Engineer: The target is Archease domain-containing protein, from Chloroflexota.
Target sequence: MNGYKEVEHTADIALQVWAEDFYTLLRKAAEGLYALMGVKLATASTLQRLFTLPQGSKETILVDFLTELLFLVEEDGLFLSGFCFDASQDAISVRSTGEKILTLSREIKAVTFHNLHVETTDQGFSTTITFDV
Starting binder, a 66-residue minibinder: DELYVRSALERRGFNKAEQDVLVPQFEQVEDALMRELGVSELTDEQLHNALQEFIKEARAAKAAAQ

A model of the two together, with the target as the first chain:
Amino acid sequence: MNGYKEVEHTADIALQVWAEDFYTLLRKAAEGLYALMGVKLATASTLQRLFTLPQGSKETILVDFLTELLFLVEEDGLFLSGFCFDASQDAISVRSTGEKILTLSREIKAVTFHNLHVETTDQGFSTTITFDV
Amino acid sequence: DELYVRSALERRGFNKAEQDVLVPQFEQVEDALMRELGVSELTDEQLHNALQEFIKEARAAKAAAQ
Repeated sequence: MNGYKEVEHTADIALQVWAEDFYTLLRKAAEGLYALMGVKLATASTLQRLFTLPQGSKETILVDFLTELLFLVEEDGLFLSGFCFDASQDAISVRSTGEKILTLSREIKAVTFHNLHVETTDQGFSTTITFDV
Repeated sequence: DELYVRSALERRGFNKAEQDVLVPQFEQVEDALMRELGVSELTDEQLHNALQEFIKEARAAKAAAQ
């Protein structure tokens, strides 16, 4: 089973994410992040986006991945989906489809490491991600 | 650590020559922070946060020079 949901939180906003494997966890985290931001897409053509992330802990990869997504929202107004991950010894290559964002309902400033642990479960992986808003 | 820093700079539009200048500058920031905290290495969170702030400043400086 794979999914995400917003978690009750008194300080900043948090997202709980779970999935059967780590790359599906990244996809669900991306979907959850965009849902927290209230993304609405323009009816426009799609484009391809490619970037790389260094290998590291699952927590670091997750933070770097979501930090890149936030950067692309802020700088280029882009929503990414359709992620393909290709790992080598030193890096993870990420290819995705990009679409222009029409509106956002909430600004997210950063992904944080606050209490971030990617836990192995009977059904795959689970984590709670805290964002600065 | 150097590969991590260069990857982050590359994603933010800094080419190899710019990275060669910026990496030693960030290493100075990193060393100063380690001295302040009394540690021999930063946690992943400390490194990430310091690097994001450094990149923000470097991008602002590059924009101002143009």

Analyst: Every judgement about binding here is inferred from modelled structures, and nothing has been measured.

Engineer: The first variant carries L3V, Y4E, D44A and Q52S. What do those binder residues do beforehand?

Analyst: On helix 1, Y4 packs against the target's P54, T60 and D64 and hydrogen-bonds to D64, while L3 only grazes D90. On helix 3, D44 hydrogen-bonds to T60 and lies against F113, and Q52 just reaches T67. With all four mutations the variant is a poorer predicted binder than the starting design, which remains the current lead. The model is too unsure of the new pose to give contacts. One plausible factor is Y4E, which brings a negative charge towards the acidic D64, but the four mutations can't be separated.

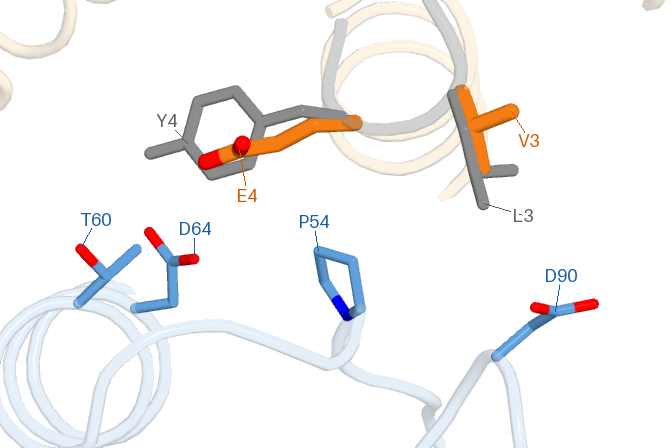
Close-up of Y4E and L3V, with the variant laid onto the earlier design's pose, near target residues P54, T60, D64 and D90; the old side chains are gray, the new ones orange and the target's residues blue. Here and below, any dashes link polar atoms that lie close in one sampled model; the text goes by what most predictions agree on, which may be fewer bonds.

Engineer: Next is L47F, a single mutation on helix 3. Does L47 touch the target at all?

Analyst: Not steadily; it has no lasting contact in the current lead. The larger, aromatic phenylalanine comes out behind in the prediction, so the lead is unchanged. Its pose is uncertain too, and the contacts don't explain the loss. A residue away from the interface can still matter to the score.

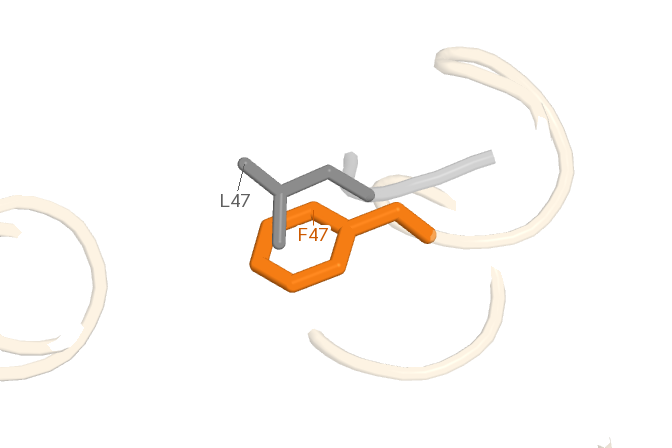
Close-up of L47F, with no target residue close enough to be drawn.

Engineer: Then S7F, on helix 1. S7 is a small polar residue resting on P54.

Analyst: This is a large predicted gain, and S7F becomes the current lead. F7 still covers P54 and now also reaches T52 and A91, all on the target's strands. Nearby, the binder's R11 picks up packing on F51. The likely reason is size and greasiness: a phenylalanine ring can cover far more of this surface than a serine can.

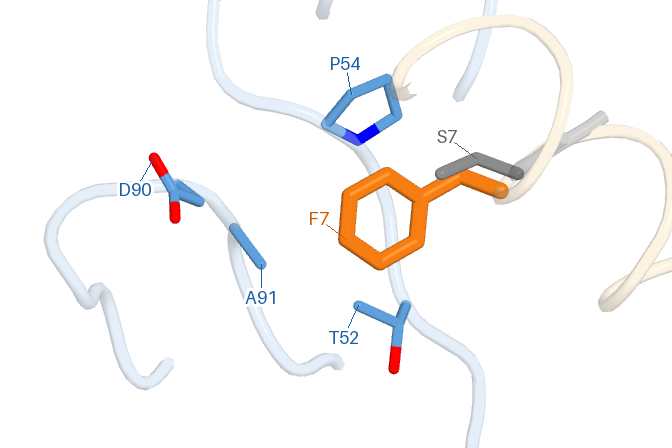
Close-up of S7F beside target residues T52, P54, D90 and A91.

Engineer: Now two arginines change together, R11W on helix 1 and R59K on helix 3. What would be given up?

Analyst: R11 is the busiest residue in the interface. It packs on F51, L53 and E68, hydrogen-bonds to the backbone of T52 and forms a salt bridge, a pairing of opposite charges, with E68. R59 lies on F71 and pairs with E75. The variant is far inferior by the score, and the lead stands. No reliable new contacts can be read. Tryptophan carries no charge to pair with E68, which may be part of the trouble, though R59K could contribute.

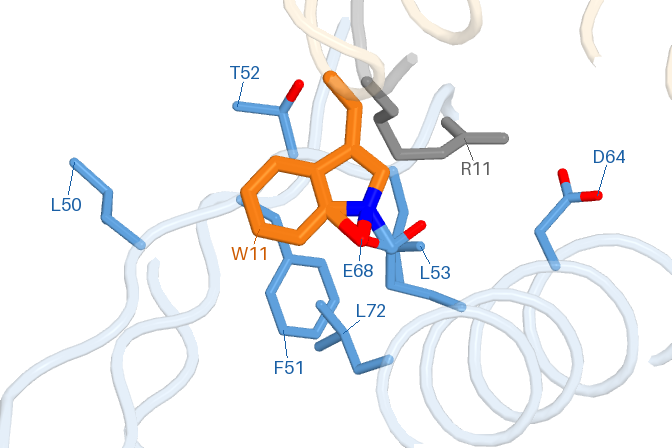
Close-up of R11W near target residues L50, F51, T52, L53, D64, E68 and L72.

Engineer: E45D keeps the negative charge on helix 3 but shortens the side chain. E45 packs on F113, in a target loop.

Analyst: By the score, the shorter acid is inferior, so E45 stays in the current lead. D45 still packs on F113 and even gains a hydrogen bond to that residue's backbone. Elsewhere, though, L3 loses D90, R11 loses F51 and D44 loses its hydrogen bond to T60. Those losses probably outweigh the one new bond.

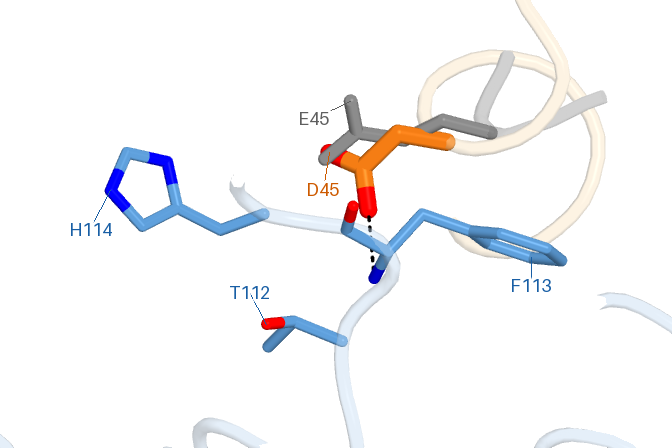
Close-up of E45D beside target residues T112, F113 and H114.

Engineer: The next variant pairs D44S with E45K, so both acids facing F113 go at once.

Analyst: D44 also supplies the hydrogen bond to T60, so more than packing is at stake. The pair is a much poorer predicted binder, and neither mutation is kept. The model doesn't settle on a pose, so the contacts offer no explanation, and the two changes can't be told apart.

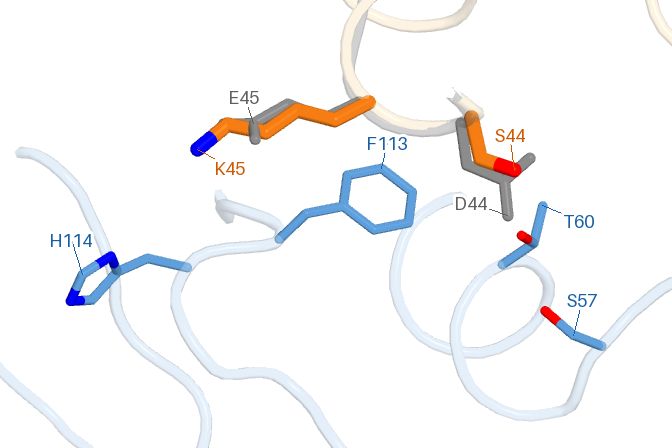
Close-up of E45K and D44S, with the variant laid onto the earlier design's pose, near target residues S57, T60, F113 and H114.

Engineer: What about L3F with R11N, both on helix 1? In the current lead L3 packs on D90, and R11 has the contacts you listed.

Analyst: The prediction puts this variant behind, and the lead doesn't change. N11 keeps the hydrogen bond to the backbone of T52 and some packing on E68, but it loses F51, L53 and the salt bridge. F3 finds no steady contact. Asparagine is shorter than arginine and uncharged, which fits what N11 loses, though L3F may share the blame.

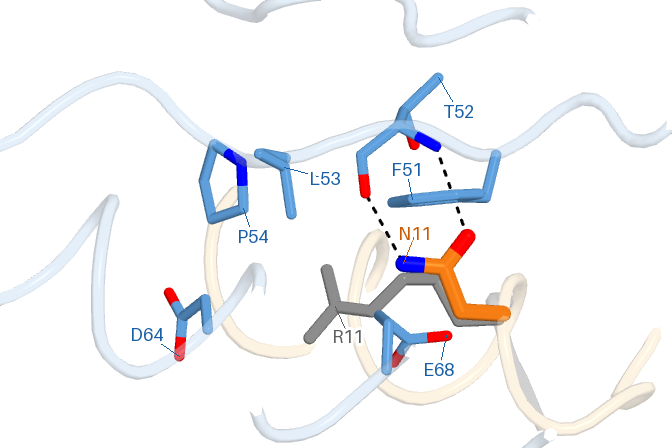
Close-up of R11N near target residues F51, T52, L53, P54, D64 and E68.

Engineer: H48W puts a large aromatic in the middle of helix 3, where H48 packs on V63, T67 and F113.

Analyst: A large predicted loss follows, and H48 is retained. Yet W48 keeps all three contacts and adds a hydrogen bond to D64. The change shows up next door: R11 gains a salt bridge with D64 but gives up its packing on F51, L53 and E68. Tryptophan's bulk is probably more than this spot can take without disturbing R11.

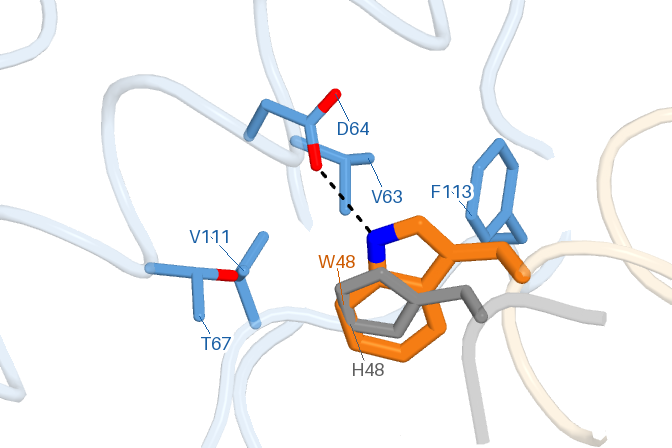
Close-up of H48W beside target residues V63, D64, T67, V111 and F113.

Engineer: Four mutations come next: L3K, R12K, D44F and R59E. R12 is new to the discussion.

Analyst: R12 sits on helix 1, pairs with E68 and packs on F71. The others are as before: L3 on D90, D44 on T60 and F113, R59 on F71 and E75. Together the mutations leave the variant far behind in the prediction, so none is carried forward. Its pose is unreliable. R59E would set a negative charge near the negative E75, a likely penalty, but the result belongs to the whole group.

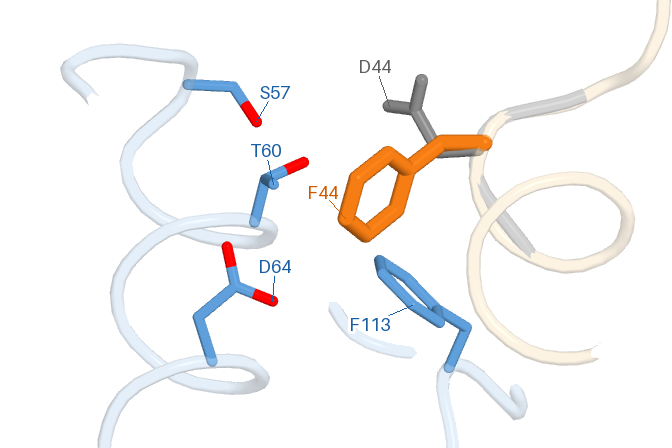
Close-up of D44F, with the variant laid onto the earlier design's pose, near target residues S57, T60, D64 and F113.

Engineer: Another group: R11K, R12Y, E45D and R59L. That alters all three arginines that pair with target acids.

Analyst: It does, and E45's packing on F113 is in play as well. The score marks this variant as far inferior, leaving the lead in place. No contacts can be trusted. Only K11 keeps a positive charge, so weaker pairing with E68 and E75 is a reasonable suspicion, but no single mutation can be held responsible.

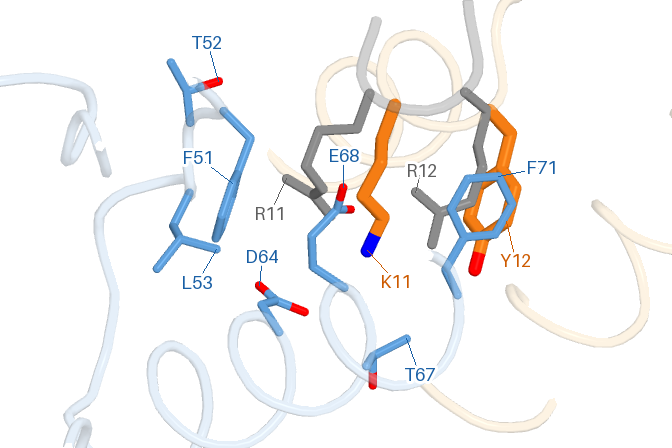
Close-up of R11K and R12Y near target residues F51, T52, L53, D64, T67, E68 and F71.

Engineer: R11E and E45L together: one reverses a charge, the other removes one.

Analyst: R11 pairs with E68 and packs around it, while E45 rests on F113. The predicted loss is large, and the current lead holds. Again the pose is uncertain. A glutamate at position 11 would face E68 with like charge, which should repel, but E45L is there too and its share is unknown.

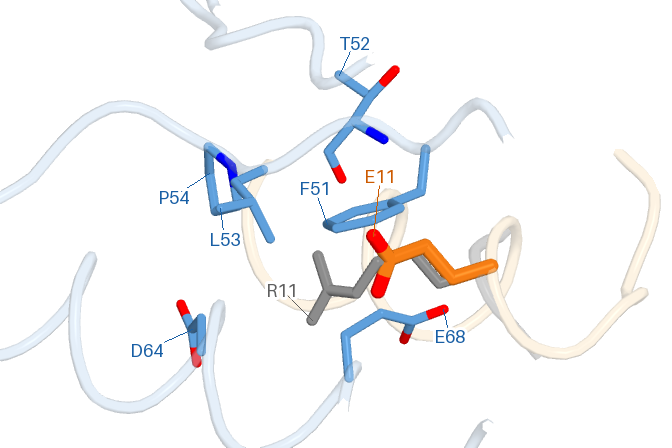
Close-up of R11E, with the variant laid onto the earlier design's pose, near target residues F51, T52, L53, P54, D64 and E68.

Engineer: R12L stands alone. R12 pairs with E68 and lies on F71, so does a greasy side chain do as well?

Analyst: As a predicted binder it is much poorer, and R12 stays. The new pose isn't dependable, but this time only one residue differs. Leucine might suit F71, yet it cannot form a salt bridge with E68, and losing that charge is the likeliest cause.

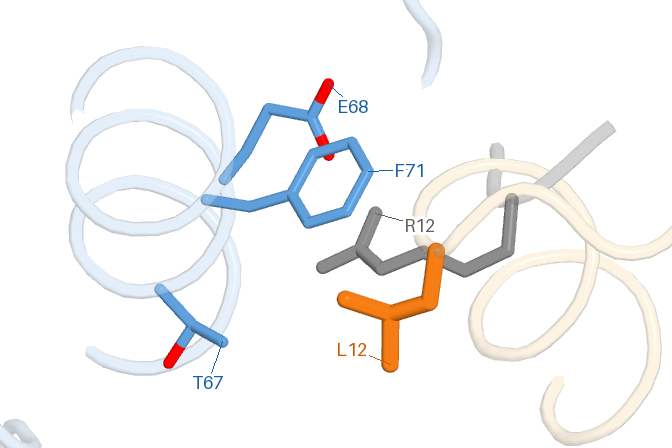
Close-up of R12L beside target residues T67, E68 and F71.

Engineer: Back to position 45 with E45Q, which keeps the length and drops the charge.

Analyst: E45 packs only on F113. Glutamine comes out ahead in the prediction, and E45Q joins the current lead. Q45 packs on T112 and F113 and hydrogen-bonds to the backbone of F113, while D44 loses its bond to T60. Since D45 made that same backbone bond and fell behind, the bond alone can't be the reason; glutamine's length and neutrality together may be.

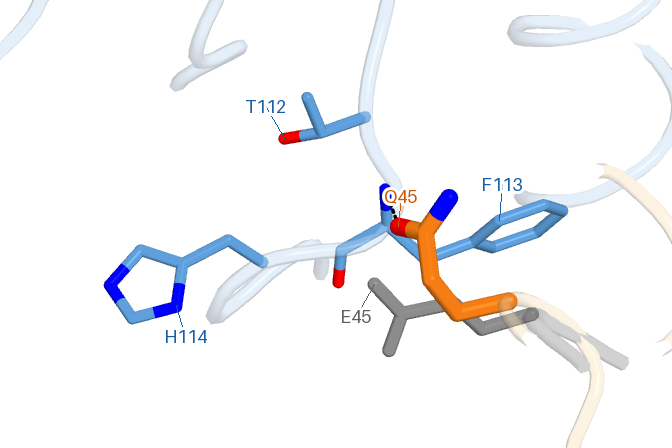
Close-up of E45Q beside target residues T112, F113 and H114.

Engineer: Y4R comes next. Y4 packs on P54, T60 and D64 and hydrogen-bonds to D64.

Analyst: It is a predicted loss, so Y4 stays for now. R4 keeps P54 and T60 and forms a salt bridge with D64, which looks like a fair exchange. The contacts don't show why it falls short; perhaps the tyrosine ring's packing on D64 is missed.

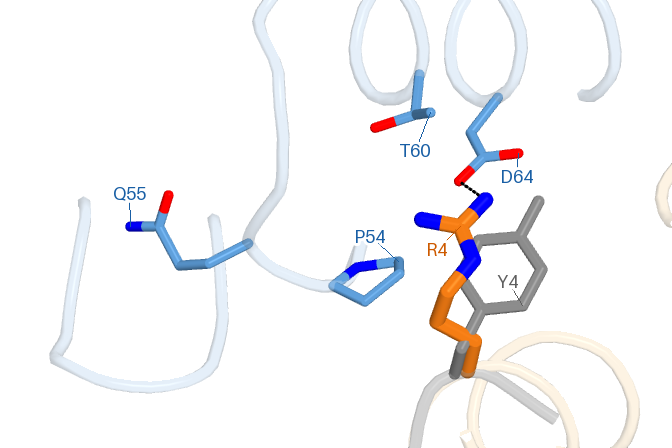
Close-up of Y4R beside target residues P54, Q55, T60 and D64.

Engineer: And D1N, at the loose start of the chain?

Analyst: D1 has no steady contact with the target, and neither does N1. Even so, the variant is inferior by the score and the lead is kept. Nothing at the interface accounts for it.

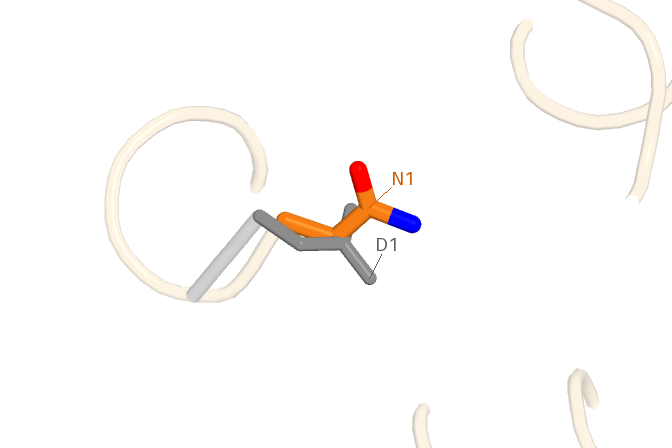
Close-up of D1N, with no target residue close enough to be drawn.

Engineer: Now D1N and Y4R return together, joined by D20A and Q28R on helix 2.

Analyst: D20 and Q28 don't touch the target, before or after. The group is a better predicted binder, and all four mutations enter the current lead. R4 again packs on P54 and T60 and pairs with D64, and F7 adds packing on L53. D1N and Y4R each fell behind alone, so the gain depends on the combination or on the helix 2 changes, and the contacts don't say which.

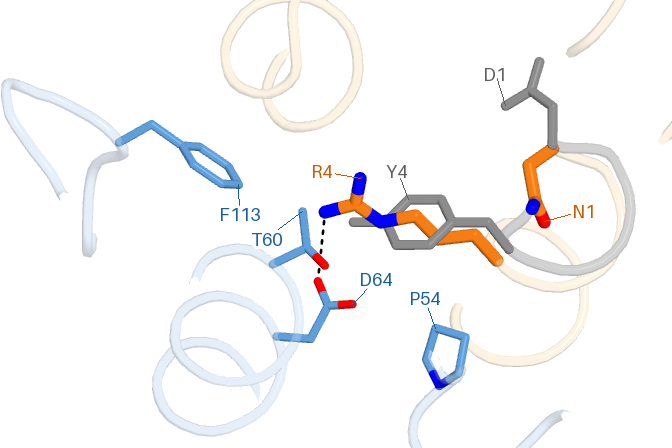
Close-up of Y4R and D1N near target residues P54, T60, D64 and F113.

Engineer: M34R and Q52Y, then. M34 is on helix 2, away from the target, and Q52 only brushes T67.

Analyst: This pair brings a predicted gain and becomes the current lead. Y52 now packs properly on T67, as a larger aromatic side chain might, while R34 still touches nothing. Q52Y has the visible contact, but M34R wasn't tested apart, so the credit is shared.

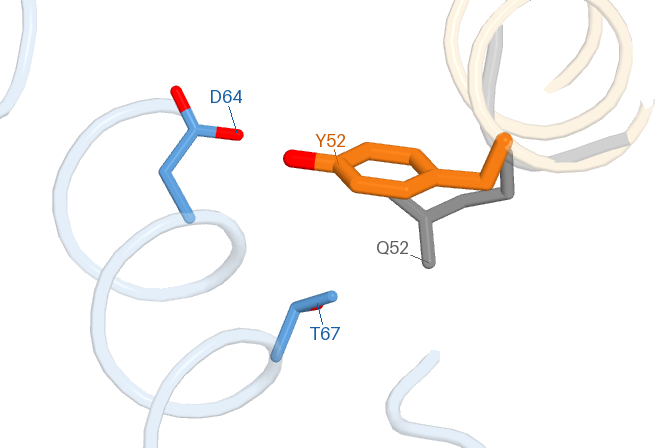
Close-up of Q52Y beside target residues D64 and T67.

Engineer: Where does that leave the overall best?

Analyst: That last variant is the best of all, and far ahead of the starting design in the prediction.
Final design: NELRVRFALERRGFNKAEQAVLVPQFERVEDALRRELGVSELTDQQLHNALYEFIKEARAAKAAAQ

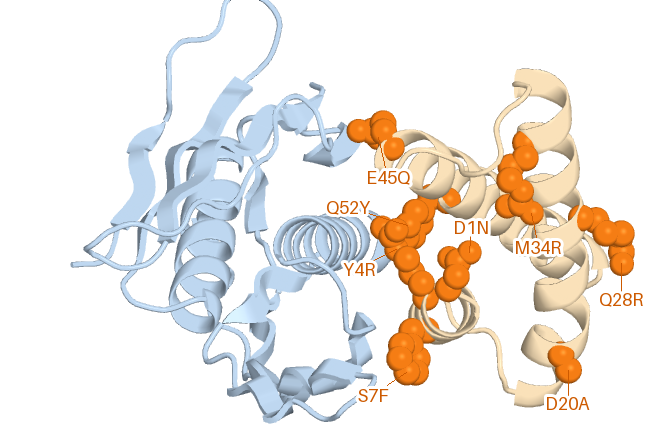
The whole final complex, target pale blue and binder pale orange, with the side chains that differ from the start as orange spheres.

Engineer: So what does this target want from a binder?

Analyst: The predictions favor a large aromatic at position 7, where F7 covers T52, L53, P54 and A91. They also favor arginines facing the target's acidic helix: R11 and R12 towards E68, and R59 towards E75. The case is firmest for R12, since R12L fails alone; every change at 11 or 59 came with others, though all of those variants fell behind.

On helix 3, position 45 favors a neutral, polar glutamine against T112 and F113, with the shorter aspartate to be avoided. Position 48 favors histidine over the bulkier tryptophan. At 52, a tyrosine on T67 looks promising, with credit shared. Replacing D44 only ever appeared in losing groups, so keeping it is the cautious choice, though its bond to T60 proved dispensable.

Position 4 needs care: arginine pairs with D64 but helped only in company. Avoid putting negative charge near D64, E68 or E75, and don't assume residues off the interface are free to change, as L47F and D1N show.